# Editing a nanobody against a Geoalkalibacter protein

The target is a soluble ligand binding domain-containing protein from Geoalkalibacter.

Target sequence: MNARQGVLLLIGTILTFLLLNQGRLLFSVQELPAPAPAPSSQIIVEIAAGVPRPGIYQFSDGLLWPAVISLTDLDCVRSAQQSSFPDASVANGQRLAFSCNSLNKLEVETSWMSAAHRMALGVSLHPDRMSLDDWQALPGIGPRLAERIEQDRQLNGDFERIDRLRRVKGIGAGRISQWRKFFLK

Starting nanobody, numbered sequentially like the target: QVQLQESGGGLVQAGGSLRLSCAASGSISSIASIDWDRQAPGKQRELVATIYMLGSIKYADSVKGRFTISRDNAKNTVYLQMNSLKPEDTAVYYCNAINYSSSGIPNNYWGQGTQVTVSS

Predicted structure:
Amino acid sequence: MNARQGVLLLIGTILTFLLLNQGRLLFSVQELPAPAPAPSSQIIVEIAAGVPRPGIYQFSDGLLWPAVISLTDLDCVRSAQQSSFPDASVANGQRLAFSCNSLNKLEVETSWMSAAHRMALGVSLHPDRMSLDDWQALPGIGPRLAERIEQDRQLNGDFERIDRLRRVKGIGAGRISQWRKFFLK
Amino acid sequence: QVQLQESGGGLVQAGGSLRLSCAASGSISSIASIDWDRQAPGKQRELVATIYMLGSIKYADSVKGRFTISRDNAKNTVYLQMNSLKPEDTAVYYCNAINYSSSGIPNNYWGQGTQVTVSS
Repeated sequence: MNARQGVLLLIGTILTFLLLNQGRLLFSVQELPAPAPAPSSQIIVEIAAGVPRPGIYQFSDGLLWPAVISLTDLDCVRSAQQSSFPDASVANGQRLAFSCNSLNKLEVETSWMSAAHRMALGVSLHPDRMSLDDWQALPGIGPRLAERIEQDRQLNGDFERIDRLRRVKGIGAGRISQWRKFFLK
Repeated sequence: QVQLQESGGGLVQAGGSLRLSCAASGSISSIASIDWDRQAPGKQRELVATIYMLGSIKYADSVKGRFTISRDNAKNTVYLQMNSLKPEDTAVYYCNAINYSSSGIPNNYWGQGTQVTVSS
């Protein structure tokens, strides 16, 4: 079911339009021939404080960066200044912090929603998208193990998948089996 | 590709009212803002009012309290209600839509303009 939702309802009939799939995002990416994620999956993103309508937004048809910029209502979106975006589309579970810099240019900082929020909202975790606090949301991980996991990633590279955590001292097959349900396969 | 069509201009006496319309079509789902700008003879184009995607609104000081911008999503149309018109409001009024490309370059789309003439 279409789940385009958010603060748009608070702005009257325009918000209702967006929440009823009427506010469809850009249907084609004319400037980027690069590969994009499949647009058929549900996308949940958090827009951080610093815009008039922060919060968690849900889209049923994927999410392209031009469309998410349109949700900022920031003055600098009218600027001719160029902004760089990391990818053609927004990833599921991203946290987006938009601001206007001193040159009136739109900037975005990207990070990930907390693991607690991702788990509650049914967004899969990824071992390379976890903060120290995020690791501690999993059963059996305290501060010292969380630090060991992140130190290992910094020294030996990204894990790519949850099964690779076996390389971390103190993590065996039993723990990985317990955690696998929260992660992408 | 956003296309904009203005209407509702005309001749009006000072103190009167007009309502301008800007109908949008094409790739409108990603529009970040729609502006009304105006250009008087011999002057540079100036911003009059802006409505953003989520409904935030801004006005130029010279029109604040007299002009109201609003939007009807069922018709994909933005309106400028102009009250208490003054001869200084005489200009061609343009709507301008702004969206972003995937590379972050803002694109501007302009209508053809509609003439507003306020007689004293």

All structures and binding effects described here are computed, not measured.

## Step 1: Y52L

The first swap replaces an aromatic ring in the binder's CDR2 with a branched aliphatic chain. Y52 has no known partners, because the starting design cannot be placed reliably on the target. The swap is predicted to diminish binding. The variant is equally hard to place, so contacts offer no explanation.

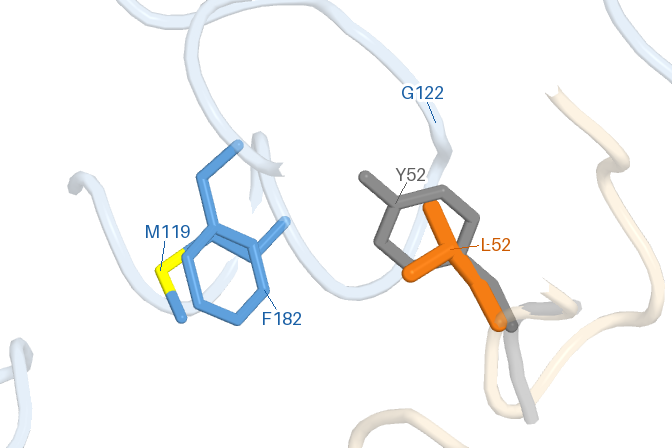
Y52L near target M119, G122 and F182, with the old binder overlaid on the new pose (old side chain gray, new one orange, target residues blue). Dashes in these pictures mark polar contacts in a single prediction; the text goes by what most predictions agree on, which may be fewer bonds.

## Step 2: S103H

S103, in CDR3, also lacks known partners. Exchanging its small hydroxyl side chain for histidine is expected to make little difference. Placement remains uncertain, and the starting design is still the template.

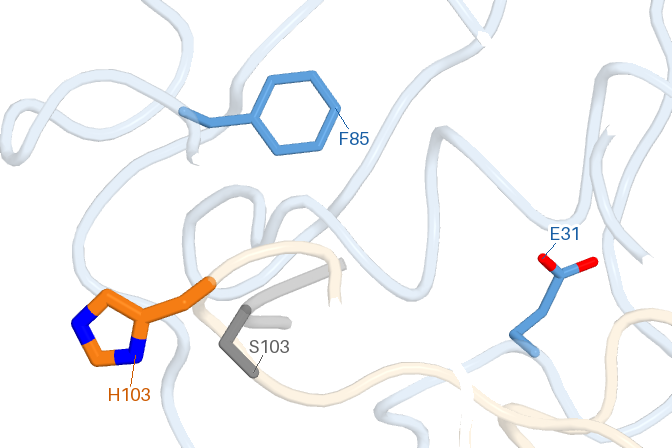
S103H with target E31 and F85.

## Step 3: S29H/S30L/M53A/S102K

These swaps enlarge two CDR1 serines, shorten a CDR2 methionine and add positive charge to CDR3, all at positions without established contacts. The variant is less likely to bind, by the model. No dependable complex emerges to suggest why, and the swaps are dropped.

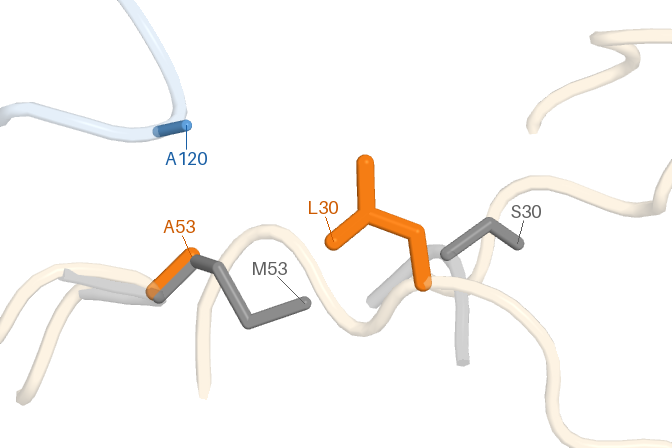
M53A and S30L near target A120, with the old binder overlaid on the new pose.

## Step 4: Y52F/S56T

Two CDR2 residues, neither with known partners, change subtly: Y52 loses its hydroxyl and S56 gains a methyl. The pair is predicted to boost binding and becomes the template.

A well-defined complex now appears. The binder's F52 lies against target D73, L74, D75, V77 and R78. Its T56 touches target P52 and D73, hydrogen bonding to the latter through both backbone and side chain. Slightly more nonpolar surfaces may fit here better, though the two effects cannot be separated.

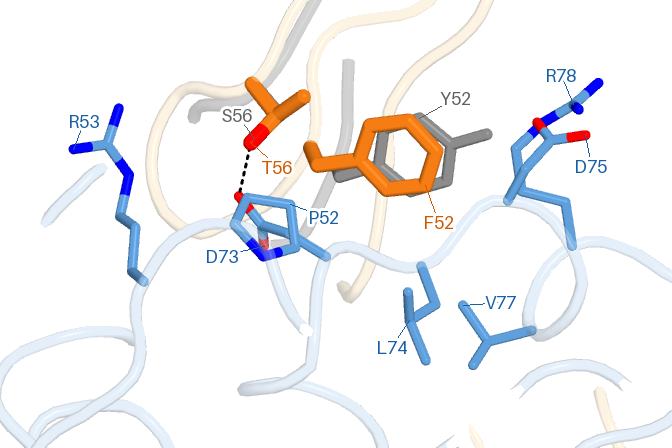
Y52F and S56T with target P52, R53, D73, L74, D75, V77 and R78.

## Step 5: F52L

This swap removes the ring resting on the target's D73–R78 stretch while keeping the position hydrophobic. It is expected to hurt badly. The model can no longer place the binder, and F52 stays. Leucine has now trailed both tyrosine and phenylalanine, suggesting that a broad, flat ring matters beyond hydrophobicity alone.

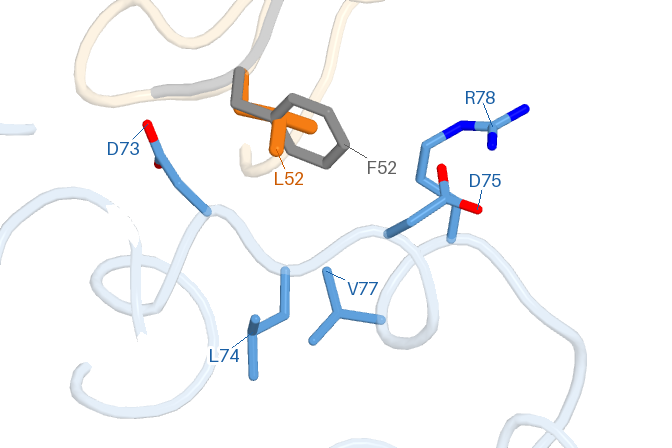
F52L overlaid on the earlier pose, with target D73, L74, D75, V77 and R78.

## Step 6: I105T

I105 in CDR3 makes no consistent contact with the target, and threonine keeps its branched shape while adding polarity. By the model, this variant is more likely to bind, so it becomes the template. The binder repositions, yet T105 finds no regular partner either. Contacts do not explain the gain, which may reflect a change in loop conformation.

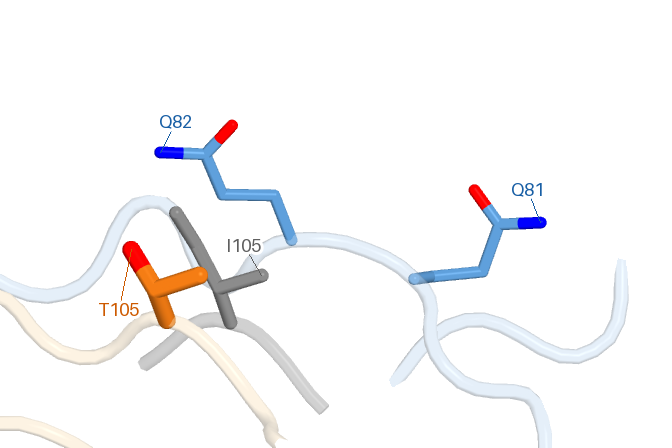
I105T with target Q81 and Q82.

## Step 7: T56S/S103H

The binder's T56 touches target P52 and hydrogen bonds to D73, while its S103 has no lasting partner. Together the swaps are predicted to diminish binding, and neither is kept.

S56 preserves the bonds to target D73 but loses P52, and H103 stays unengaged. The binder also moves, bringing F52 against target V77. The missing methyl is a plausible cause, but histidine is not cleared, since its neutral result in step 2 came without a defined interface.

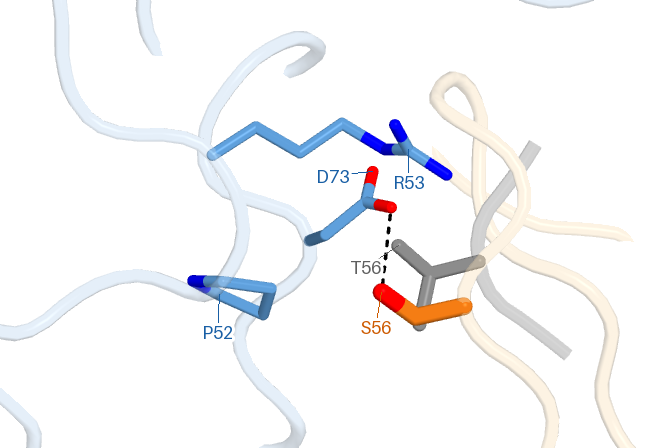
T56S with target P52, R53 and D73.

## Step 8: G26R/T50V/F52D/S102K

In the template, G26 has no regular partner, T50 grazes target R78, F52 covers target D73, L74, D75 and R78, and S102 brushes target P66 and D87. The combination is expected to hurt severely. It yields no reliable complex and is discarded. F52D is a likely contributor, since it removes the ring and brings negative charge toward the target's D73 and D75, but the other swaps may share responsibility.

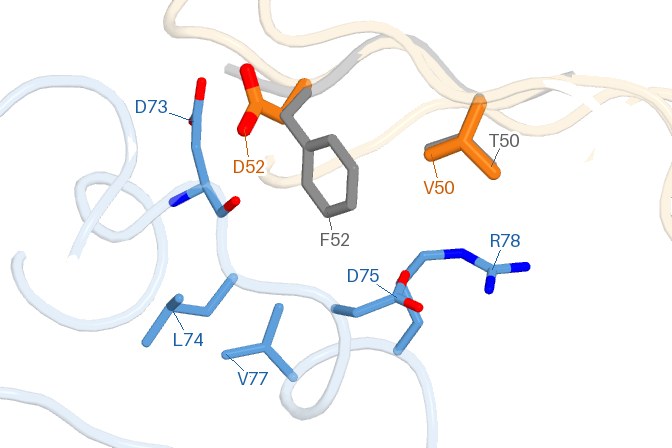
F52D and T50V overlaid on the earlier pose, with target D73, L74, D75, V77 and R78.

## Step 9: A32V/S33L/N99T/P106S

In CDR1, A32 rests on target S70 and S33 only skims target R78. In CDR3, N99 is unengaged and P106 lies against target A80 and Q81. The swaps are predicted to boost binding greatly, and all enter the template.

V32 reaches target P66, I69 and S70, while L33 settles against target R78. S106 hydrogen bonds to the target backbone at S79 and Q81, including a backbone-to-backbone bond with Q81. T99 remains unengaged.

As the binder reseats, T50 gains a hydrogen bond to target R78, L54 meets target A67, and F52 exchanges target R78 for S70. The binder's S30 and M53 both let go of target S70. Larger hydrophobic CDR1 side chains probably fill the interface better, and replacing proline frees a backbone NH, but no swap can take sole credit.

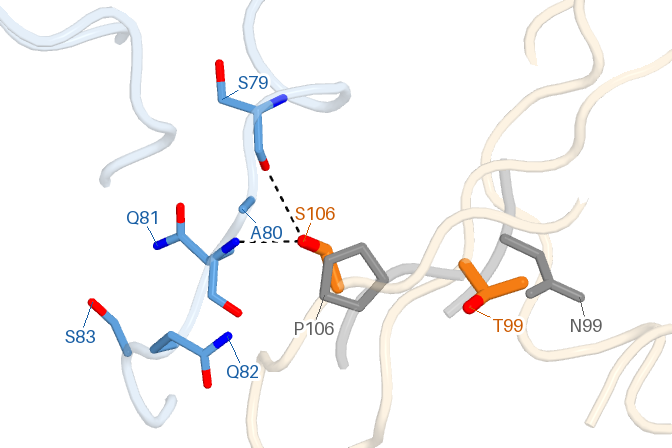
P106S and N99T with target S79, A80, Q81, Q82 and S83.

## Step 10: L33S/S106A

The binder's L33 leans on target R78, and its S106 bonds to the backbone of target S79 and Q81. Trimming both leaves a variant far less likely to bind, by the model, so the template stands.

S33 hardly reaches target R78, and A106 touches target A80 and Q81 without hydrogen bonding. The binder slides: V32 gains target V77, and D35 and L47 press against target R78. However, the T50 bond to target R78, the Y100 contact with target Q81 and the S103 backbone bond to target F85 disappear. Lost leucine packing could explain the decline, although both swaps may contribute.

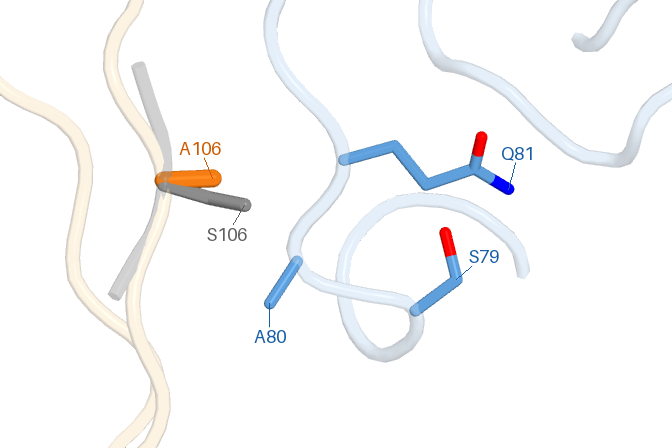
S106A with target S79, A80 and Q81.

## Step 11: S30R/S106N

S30 in CDR1 only grazes target P66, while S106 holds the target backbone at S79 and Q81. Lengthening both is predicted to leave binding about the same, and the template is retained.

R30 remains peripheral, and N106 bonds to the backbone of target V77 and S79. The binder's Y100 loses target Q81, and its S103 loses target F85. These contacts may be dispensable, or offset by the new arrangement.

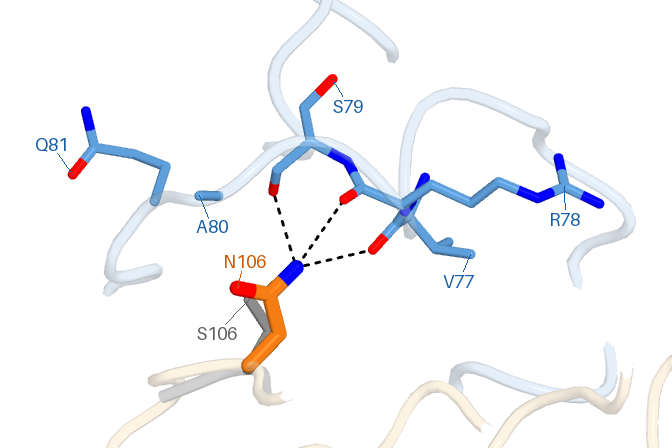
S106N with target V77, R78, S79, A80 and Q81.

## Step 12: G55L

G55 in CDR2 forms a backbone-to-backbone hydrogen bond with target S70. Giving it a leucine side chain is expected to hurt, and the glycine stays.

L55 contacts target L20, R53 and L71, and T56 gains a hydrogen bond to target R53. Yet the bond at position 55 vanishes, as do backbone bonds from the binder's L54, T56 and S103 to target S70, D73 and F85, respectively. Glycine probably permits a close approach that added hydrophobic contact cannot replace.

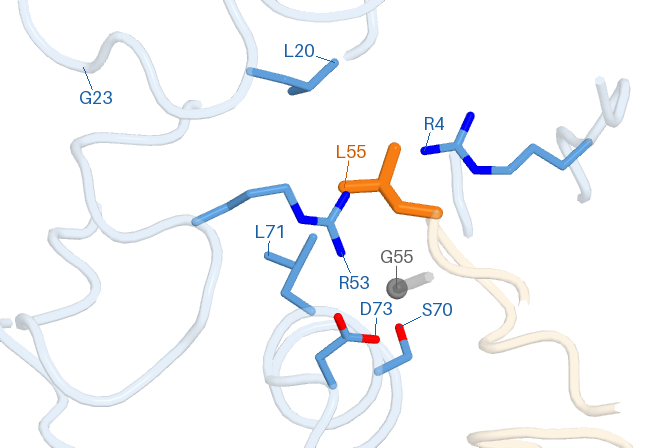
G55L with target L20, R53, S70, L71 and D73.

## Step 13: F52E/L54F/I57V/Y100H

The binder's F52 covers target S70, D73 and L74. L54 lies against target A67, S70 and L71, with backbone bonds to R53 and S70, while I57 is unengaged. Y100 in CDR3 spans target P66, I69, V77, Q81, F85 and L106, and hydrogen bonds to the V77 backbone.

The swaps are predicted to diminish binding sharply and are set aside. No trustworthy placement survives. Glutamate near target D73 and a smaller ring in the mostly hydrophobic patch around the binder's Y100 are both plausible causes.

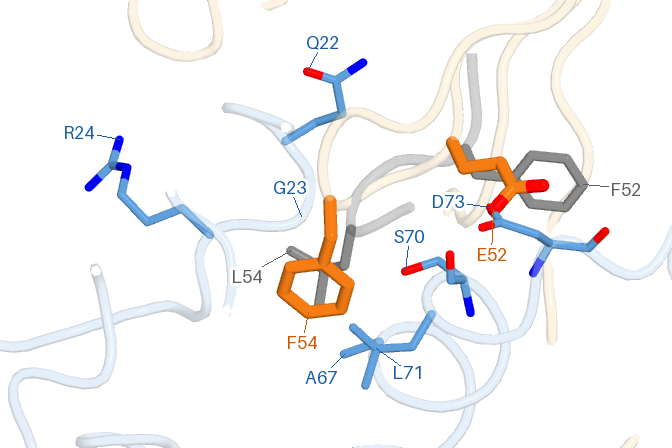
L54F and F52E overlaid on the earlier pose, with target A67, S70, L71 and D73.

## Step 14: S30K/D35Y/L54I/Y100G

The binder's S30 brushes target P66, D35 forms a salt bridge with target R78, L54 sits on the target's A67–L71 helical surface, and Y100 fills its broad patch. By the model, the variant is much less likely to bind, and the template is unchanged. The complex again becomes undefined. Removing both the salt bridge and the Y100 ring probably costs most, though neither loss is tested alone.

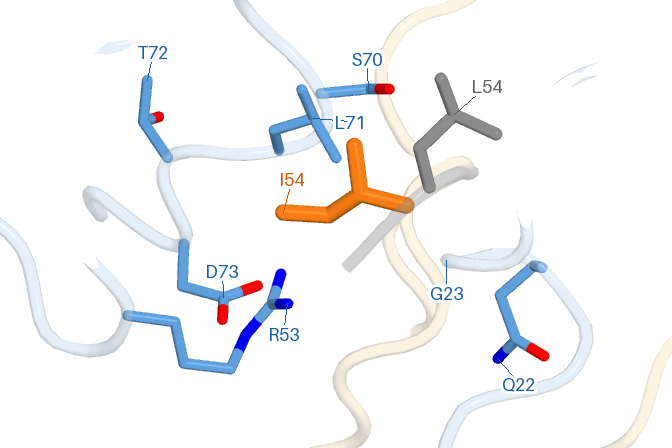
L54I overlaid on the earlier pose, with target R53, S70, L71, T72 and D73.

## Step 15: S106D

This swap puts a negative charge on the CDR3 residue that bonds to the backbone of target S79 and Q81. It is expected neither to help nor to hurt appreciably, so serine remains.

The binder adjusts, D106 keeps no consistent contact, and S103 loses its bond to target F85. The serine's hydrogen bonds therefore seem optional. This points toward L33S as the larger cost in step 10, without proving it.

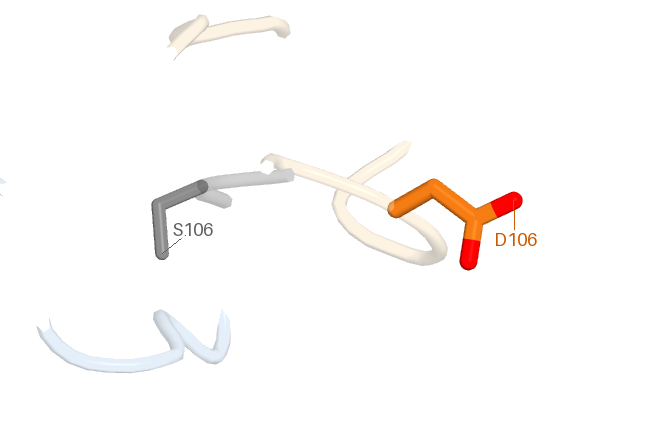
S106D with the old binder overlaid on the new pose and no target residue close enough to draw.

## What the predictions favor

The best design is the template from step 9. It carries A32V/S33L/Y52F/S56T/N99T/I105T/P106S and is predicted to bind far better than the start, through a well-defined interface.

Final sequence: QVQLQESGGGLVQAGGSLRLSCAASGSISSIVLIDWDRQAPGKQRELVATIFMLGTIKYADSVKGRFTISRDNAKNTVYLQMNSLKPEDTAVYYCNAITYSSSGTSNNYWGQGTQVTVSS

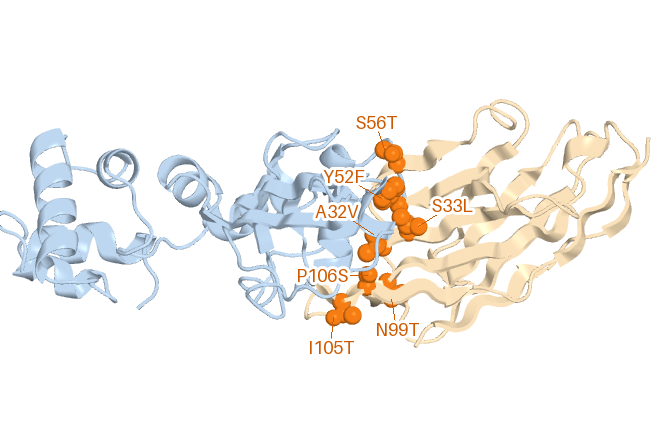
The final complex, with the target pale blue, the binder pale orange and side chains that differ from the start as orange spheres.

The clearest predicted preferences lie in the binder's CDR2: an aromatic ring at 52 against target S70, D73 and L74, and glycine at 55 for backbone pairing with target S70. Beside them, L54 covers the target helix, T56 hydrogen bonds to target D73, and K58 forms a salt bridge with target D75.

Less directly, the predictions favor hydrophobic V32 against target P66, I69 and S70, and a large aromatic Y100 reaching target V77, F85 and L106. Target R78 is held by nonpolar L33 and I98, the T50 hydroxyl and acidic D35. Away from direct contact, threonine is preferred to isoleucine at binder position 105, while 106 accepts several small polar residues.

The changes to avoid are leucine at binder positions 52 or 55 and, on the weaker evidence of combined swaps, an acid at 52, smaller side chains at 33 or 100, and loss of the charge at 35.